# Mutating a nanobody against an AgmX/PglI C-terminal domain protein

The surface covered by the nanobody was a patchwork of helix, strand and loop, with charged side chains scattered among nonpolar ones. It belonged to the AgmX/PglI C-terminal domain-containing protein of Sandaracinus amylolyticus.

Target sequence: MLALALALVSLARADVPPPRPWYALVVREVRVVEAHAPTEDRDRAVLDVHRAMAGFVERVERCARDHGAGAEQGIVRARVRFDRSELPTRTSVVESTLGSAHRACVAEVLPSLAMRPAPRGDVTLDVVIASERRFAW

Starting nanobody: EVQLVESGGGLVQAGGSLRLSCAASGSISGFSVRRWYRQAPGKQRELVASINSLGDTHYVDSVKGRFTISRDNAENTLYLQMNSLKPEDTAVYYCWDLDLTDDDEDYWGQGTQVTVSS

Modelled complex:
């Protein structure tokens, strides 16, 4: 009978398609690590970097895809220093659990994070970016 | 080791143009960020323009629309086209390179003088 055949095949999966995972980069953290600059400059650095981060993660995703990155979950922890400059004067990837394409692309795009106007001293930030699993519906 | 040598500076009247070049010795990796900085007498060194290997550019507001940064990877050369020059553009201009294969290594040129007379 039609009902038995449908019950055996579809009971565990009735009319709900399985979620299809994809991965998106998101900003987990932007935090001042060290500053020798007025308080308003350090507070503004966090805001400016957060404001820039949507464009930053999109560019990292495109770069990583172009360099053959697959679907993967993980983080990149980066450090950025603004020393009297509206662009970083020093950048580094402190830690990465993502593959080499993601790591290299973060390093490439990191120096383009901007702070406007430039700080009147130096400000160092940690930035944590995660590749997180999402589901399409 | 990378050595950077600037050229193309000089004296020019306000409204004029100059093109600065920065030749790099040695091989520059495909993952690098290159910039121009300047230092006017009595002032701290300031960013002018930046370009990365993806083709993204950045200009400080005071030069936006007047200056154009570009790079020629085959010739290992960085350029700064400076148009509509003003007396406040007078400074020593420095080439800067960050090698992203080693995030902690950056290189500076010796500088070239640009003087804009009114």

Residues were numbered sequentially along each chain, not by an antibody scheme, and all mutations were in the binder. Nothing was measured: the structures were predicted, and each change in binding reflects how a model rated that mutant's interface.

## 1. Arg35→Phe

Arg35→Phe, in CDR1, sharply decreased predicted affinity relative to the starting design. The arginine had rested against target Leu87 and hydrogen-bonded to the backbone of target Pro88 and Pro111. With phenylalanine, the binder could not be placed reliably. A phenyl ring cannot donate hydrogen bonds to backbone carbonyls, which probably contributed to the loss.

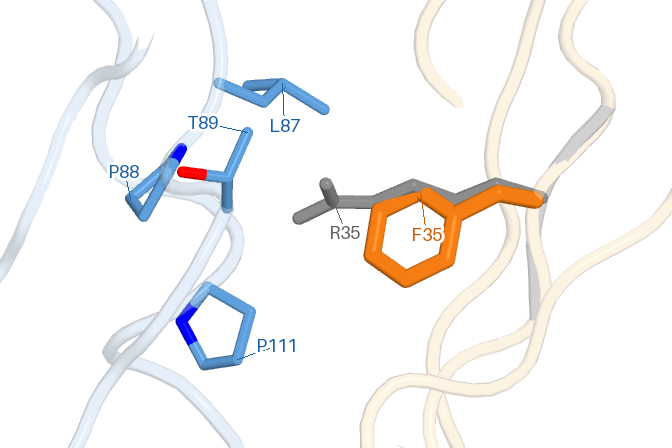
Arg35→Phe laid onto the earlier design's pose, with the old side chain in gray, the new one in orange, and target Leu87, Pro88, Thr89 and Pro111 in blue. The close-ups each come from a single predicted structure, whose polar contacts are dashed; only those that persist from model to model count as bonds in the text.

## 2. Asp103→Tyr

Asp103→Tyr, in CDR3, was predicted to be neutral. Neither side chain kept a lasting contact with the target, which may explain why so different a residue was tolerated. Binder His58 gained a hydrogen bond to target Arg116 without evident benefit, and the starting design remained the running best.

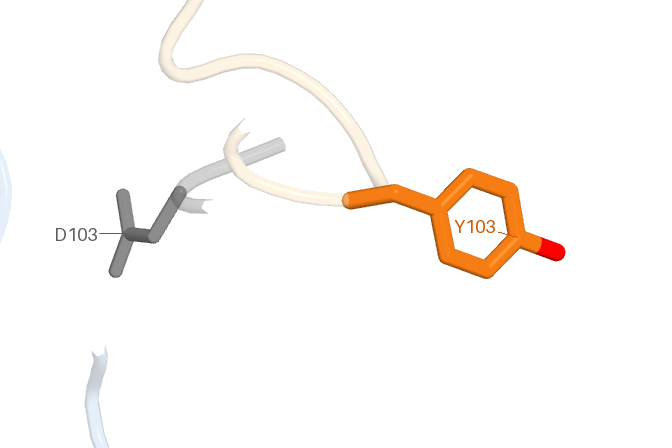
Asp103→Tyr, with the old binder laid onto the new pose and no target residue near enough to draw.

## 3. Leu98→Tyr

With Leu98→Tyr, also in CDR3, predicted affinity increased greatly. Leucine had only grazed target Thr91, whereas tyrosine lay against target Arg90 and hydrogen-bonded to the Thr91 backbone. Binder Asp106 also gained a salt bridge to target Arg90. Tyrosine seemed to suit this strand by offering both a flat ring for the arginine and a hydroxyl that reached the main chain. This mutant became the running best.

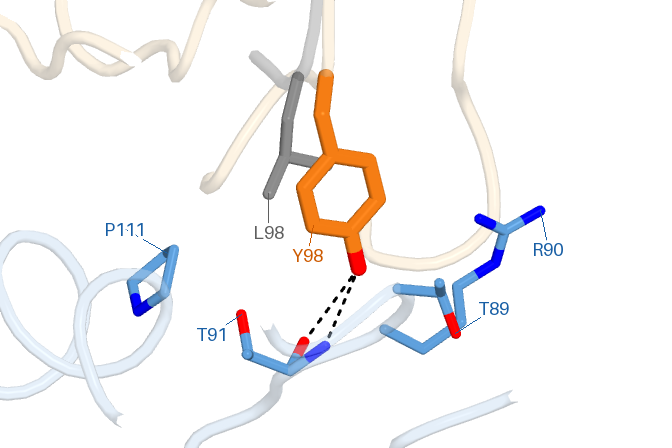
Leu98→Tyr beside target Thr89, Arg90, Thr91 and Pro111.

## 4. Tyr98→Asn

Tyr98→Asn was predicted to be strongly deleterious. The packing against target Arg90 and the bond to the Thr91 backbone disappeared, and a contact gained between binder Phe31 and target His67 did not compensate. Asparagine can form hydrogen bonds, but was probably too short to reach the strand. Tyr98 was kept.

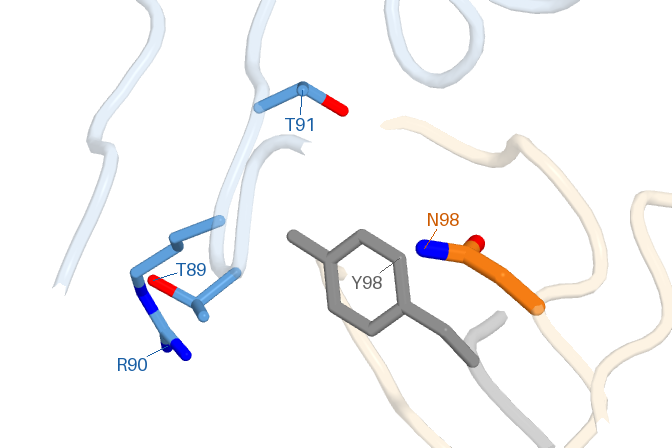
Tyr98→Asn with target Thr89, Arg90 and Thr91.

## 5. Thr101→Tyr

The CDR3 mutation Thr101→Tyr increased predicted affinity. Neither residue engaged the target consistently, so the contacts did not explain the gain. Tyr101 joined Tyr98 in the running best.

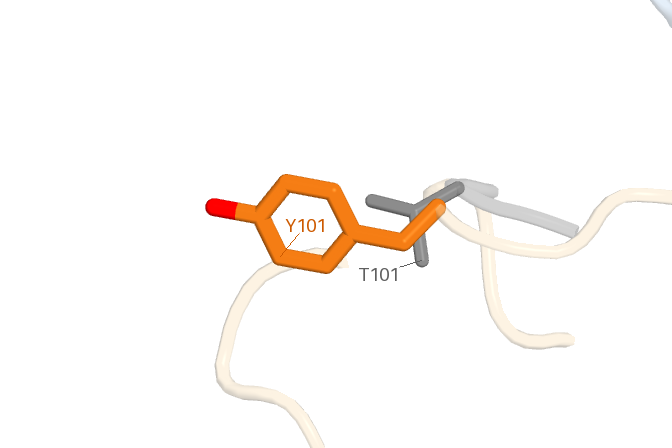
Thr101→Tyr, with no target residue close enough to be shown.

## 6. His58→Tyr

In CDR2, His58→Tyr was predicted to be beneficial. Histidine had hydrogen-bonded to target Glu86 and sat against both Glu86 and Leu87. Tyrosine preserved these interactions, extended the packing to target Ala114 and Arg116, and hydrogen-bonded to Arg116. The longer side chain appeared to bridge the two loop segments.

The rest of the interface shifted too, which may have contributed. Binder Tyr37 gained a hydrogen bond to target Ser85, while binder Trp96 and Leu100 settled against target Thr89 and Pro111, respectively. Binder Phe31 left target Ala104, and binder Ser53 lost its hydrogen bonds to target Glu108. Tyr58 was carried forward in the running best.

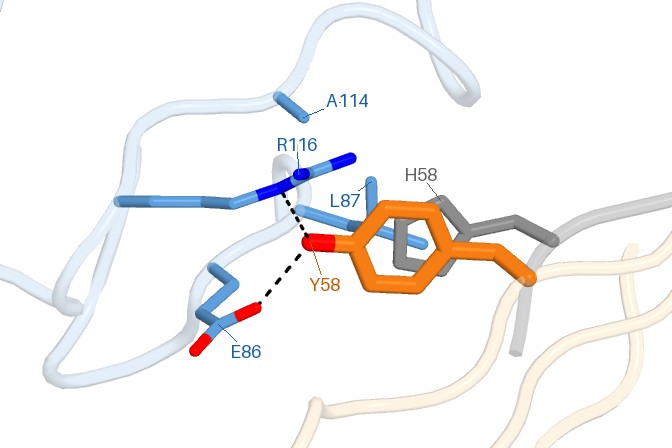
His58→Tyr among target Glu86, Leu87, Ala114 and Arg116.

## 7. Tyr58→Lys

Predicted affinity decreased steeply with Tyr58→Lys. Tyrosine had spanned target Glu86, Leu87, Ala114 and Arg116, but the lysine mutant had no dependable binding orientation. Although lysine could in principle pair with Glu86, losing the ring and bringing a positive charge near Arg116 probably cost more. Tyr58 stayed.

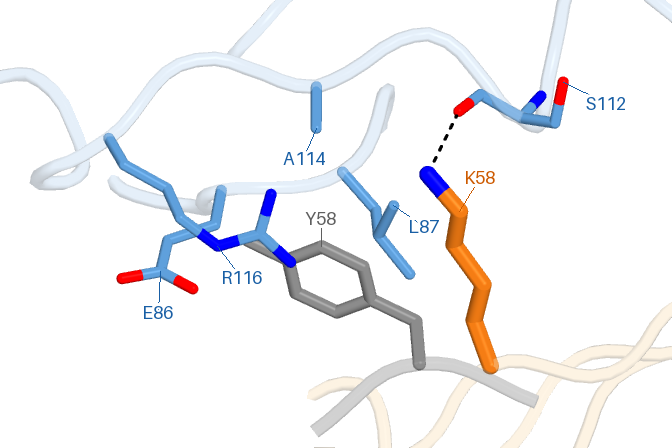
Tyr58→Lys with target Glu86, Leu87, Ser112, Ala114 and Arg116.

## 8. Arg35→Lys

Arg35→Lys was predicted to be highly deleterious. Arginine's contacts with target Leu87 and the Pro88 and Pro111 backbone gave way to an uncertain placement of the binder, as had happened with phenylalanine. Positive charge alone was apparently insufficient. The site probably needed the broad guanidinium group, which can donate hydrogen bonds in several directions within a plane. Arg35 was retained.

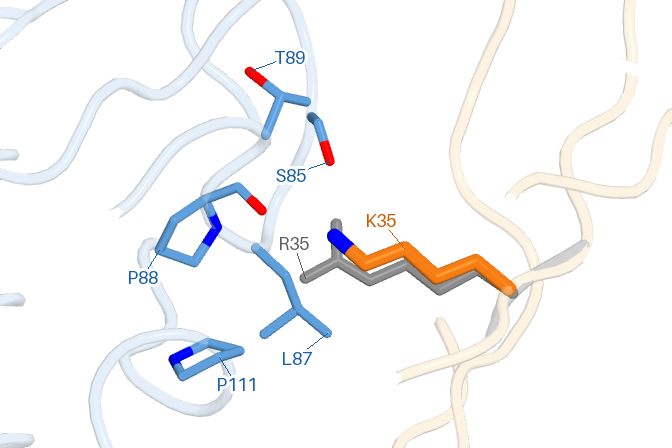
Arg35→Lys laid onto the earlier design's pose, with target Ser85, Leu87, Pro88, Thr89 and Pro111.

## 9. Ser50→Tyr

Ser50→Tyr, in CDR2, caused a large decrease in predicted affinity. Serine had made only glancing contact with target Leu87, and tyrosine left the model without a convincing complex. There may have been no room for a ring, since binder Arg35, Leu47 and Tyr58 already clustered around that target leucine. The mutation was dropped.

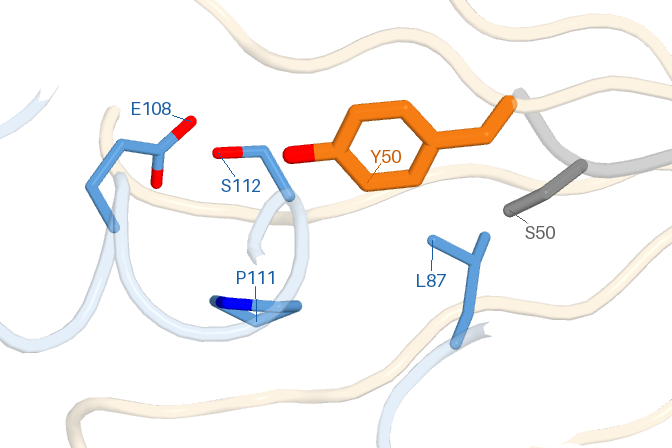
Ser50→Tyr near target Leu87, Glu108, Pro111 and Ser112.

## 10. Ser50→Ala

Ser50→Ala was predicted to be deleterious, though less so than tyrosine. Alanine brushed target Leu87 much as serine had. Elsewhere, binder Leu54 gained packing against target Glu108, and binder Asp61 gained a salt bridge to target Arg116, so the contacts did not account for the decline. The serine hydroxyl may have supported the binder's own local structure. Ser50 remained.

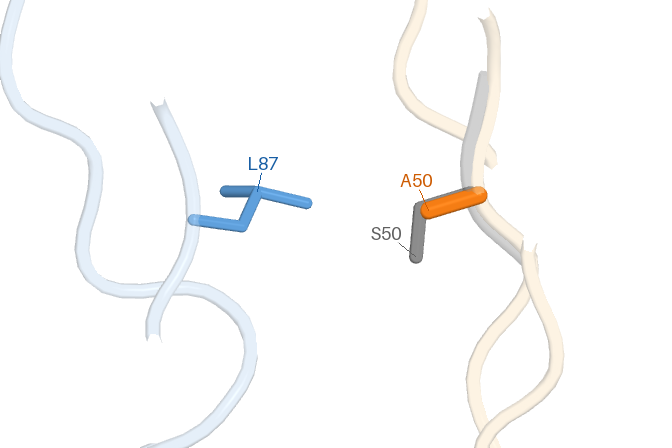
Ser50→Ala beside target Leu87.

## 11. Leu54→Gln

Predicted affinity was essentially unchanged by Leu54→Gln, in CDR2. Leucine had skimmed target Arg59 and Glu108, while glutamine hydrogen-bonded to Glu108. Such a bond may do little more than replace the ones both partners make with water. The running best kept Leu54.

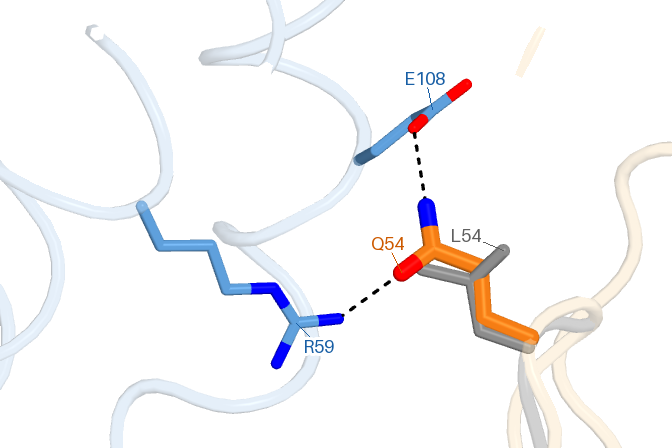
Leu54→Gln with target Arg59 and Glu108.

## 12. Tyr98→Arg

Tyr98→Arg greatly decreased predicted affinity. The new arginine still lay against target Arg90, but placed two positive charges together and lacked the bond to the target Thr91 backbone. Binder Asp106 lost its packing and salt bridge with Arg90, and binder Trp96 parted from target Thr89. Contacts gained by binder Ser53, Leu54 and Leu100 with target Glu108 did not make up the difference. Repulsion probably compounded the loss of the tyrosine, and the mutant was set aside.

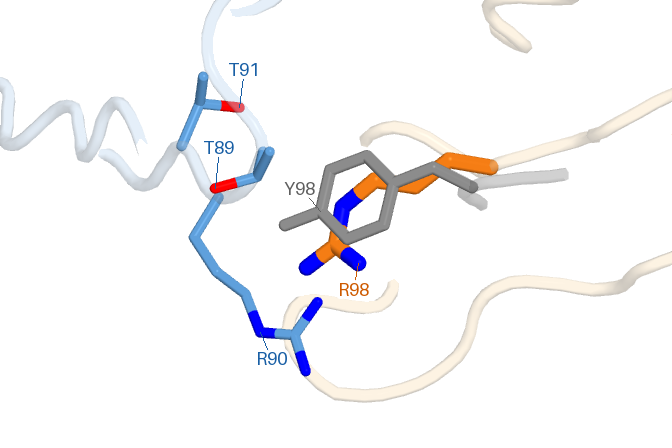
Tyr98→Arg alongside target Thr89, Arg90 and Thr91.

## 13. Tyr98→Asp

Tyr98→Asp was predicted to be severely deleterious. Despite a charge complementary to target Arg90, aspartate held no persistent contact. Binder Tyr37, Val60 and Trp96 also lost their respective contacts with target Ser85, Glu86 and Thr89. New ones formed on the target helix, between binder Phe31 and Ala104, and from binder Asn52 and Ser53 to Glu108.

Together with leucine, asparagine and arginine, this suggested that position 98 depended on tyrosine's combination of reach, ring and hydroxyl more than on charge. The running best was unchanged.

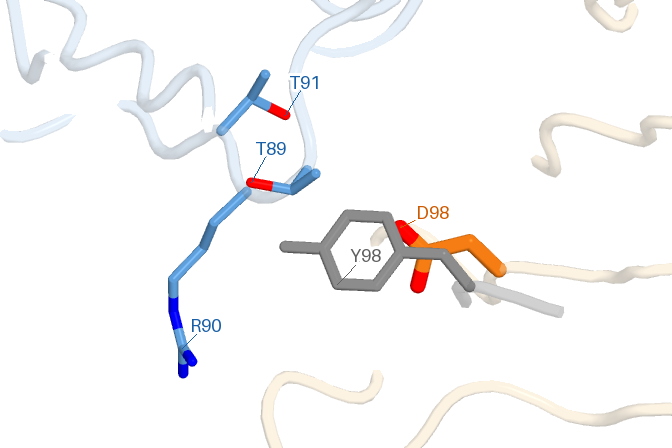
Tyr98→Asp with target Thr89, Arg90 and Thr91.

## 14. Asp104→Arg

With Asp104→Arg, in CDR3, predicted affinity decreased. Aspartate had only lightly touched target Arg90. The arginine hydrogen-bonded to Arg90 through its own backbone and also bonded to the backbone of target Thr91, while binder Ser53 and Leu100 gained contacts with target Glu108. These additions did not explain the decrease, though reversing a negative charge near target Arg90 was a plausible cost. Asp104 was kept.

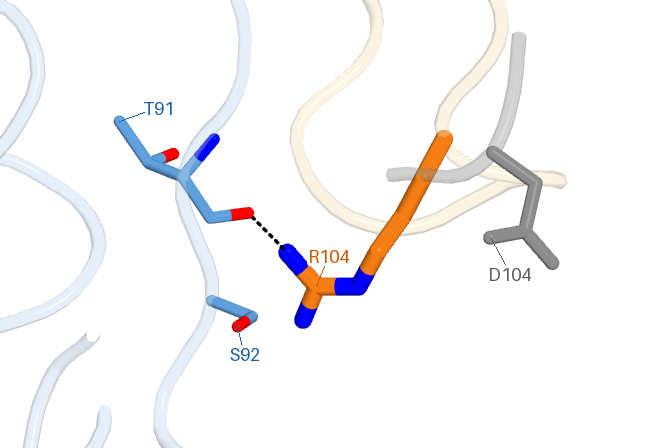
Asp104→Arg near target Thr91 and Ser92.

## 15. Asp103→Glu

Asp103→Glu left predicted affinity about the same. In the running best, aspartate made marginal contact with target Arg90, Thr91 and Ser92. The longer glutamate rested against Ser92 and hydrogen-bonded to the backbone of target Val93. As with the earlier tyrosine, the position seemed too peripheral to matter much, and the mutation was not adopted.

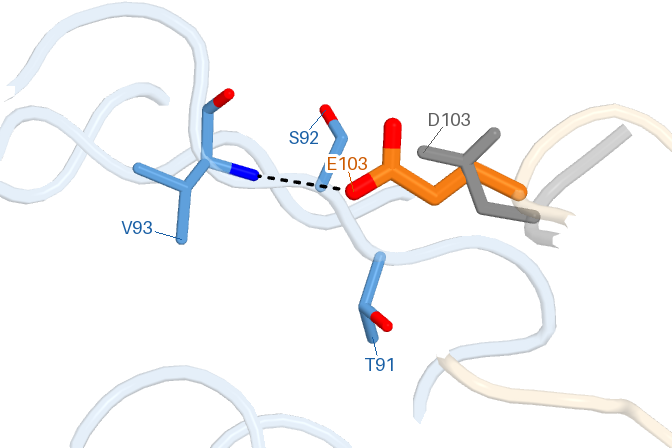
Asp103→Glu beside target Thr91, Ser92 and Val93.

## The final design

The best design overall carried His58→Tyr, Leu98→Tyr and Thr101→Tyr. Its predicted affinity was far higher than that of the starting nanobody, and its interface was modelled with confidence.

Final sequence: EVQLVESGGGLVQAGGSLRLSCAASGSISGFSVRRWYRQAPGKQRELVASINSLGDTYYVDSVKGRFTISRDNAENTLYLQMNSLKPEDTAVYYCWDYDLYDDDEDYWGQGTQVTVSS

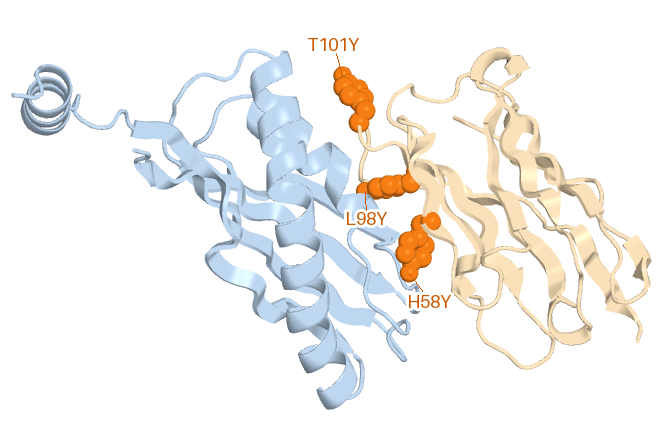
The whole final complex, with the target in pale blue, the binder in pale orange, and the side chains from His58→Tyr, Leu98→Tyr and Thr101→Tyr as orange spheres.

## What this target wants from a binder

The predictions favored an interface carried by binder positions 35, 58 and 98. At 35 they favored arginine, lying on target Leu87 and bonding to the backbone of target Pro88 and Pro111. At 58 and 98 they favored tyrosine, combining ring packing with hydrogen bonding: the first bridged target Glu86 and Arg116, and the second engaged target Arg90 and the Thr91 backbone.

They also preferred a small, hydroxyl-bearing serine at binder position 50 and, for reasons the contacts did not reveal, tyrosine at 101. Salt bridges from binder Asp56 to target Arg59 and from binder Asp106 to target Arg90 were present in the final model, but neither aspartate was mutated.

The predictions disfavored replacing Arg35, even with lysine, as well as bulk at 50, short polar side chains at 98, and positive charge at 58, 98 or 104, near the target's arginines. Extra hydrogen bonds from binder positions 54 and 103 brought no predicted gain, so added contacts alone were a poor guide to a better design.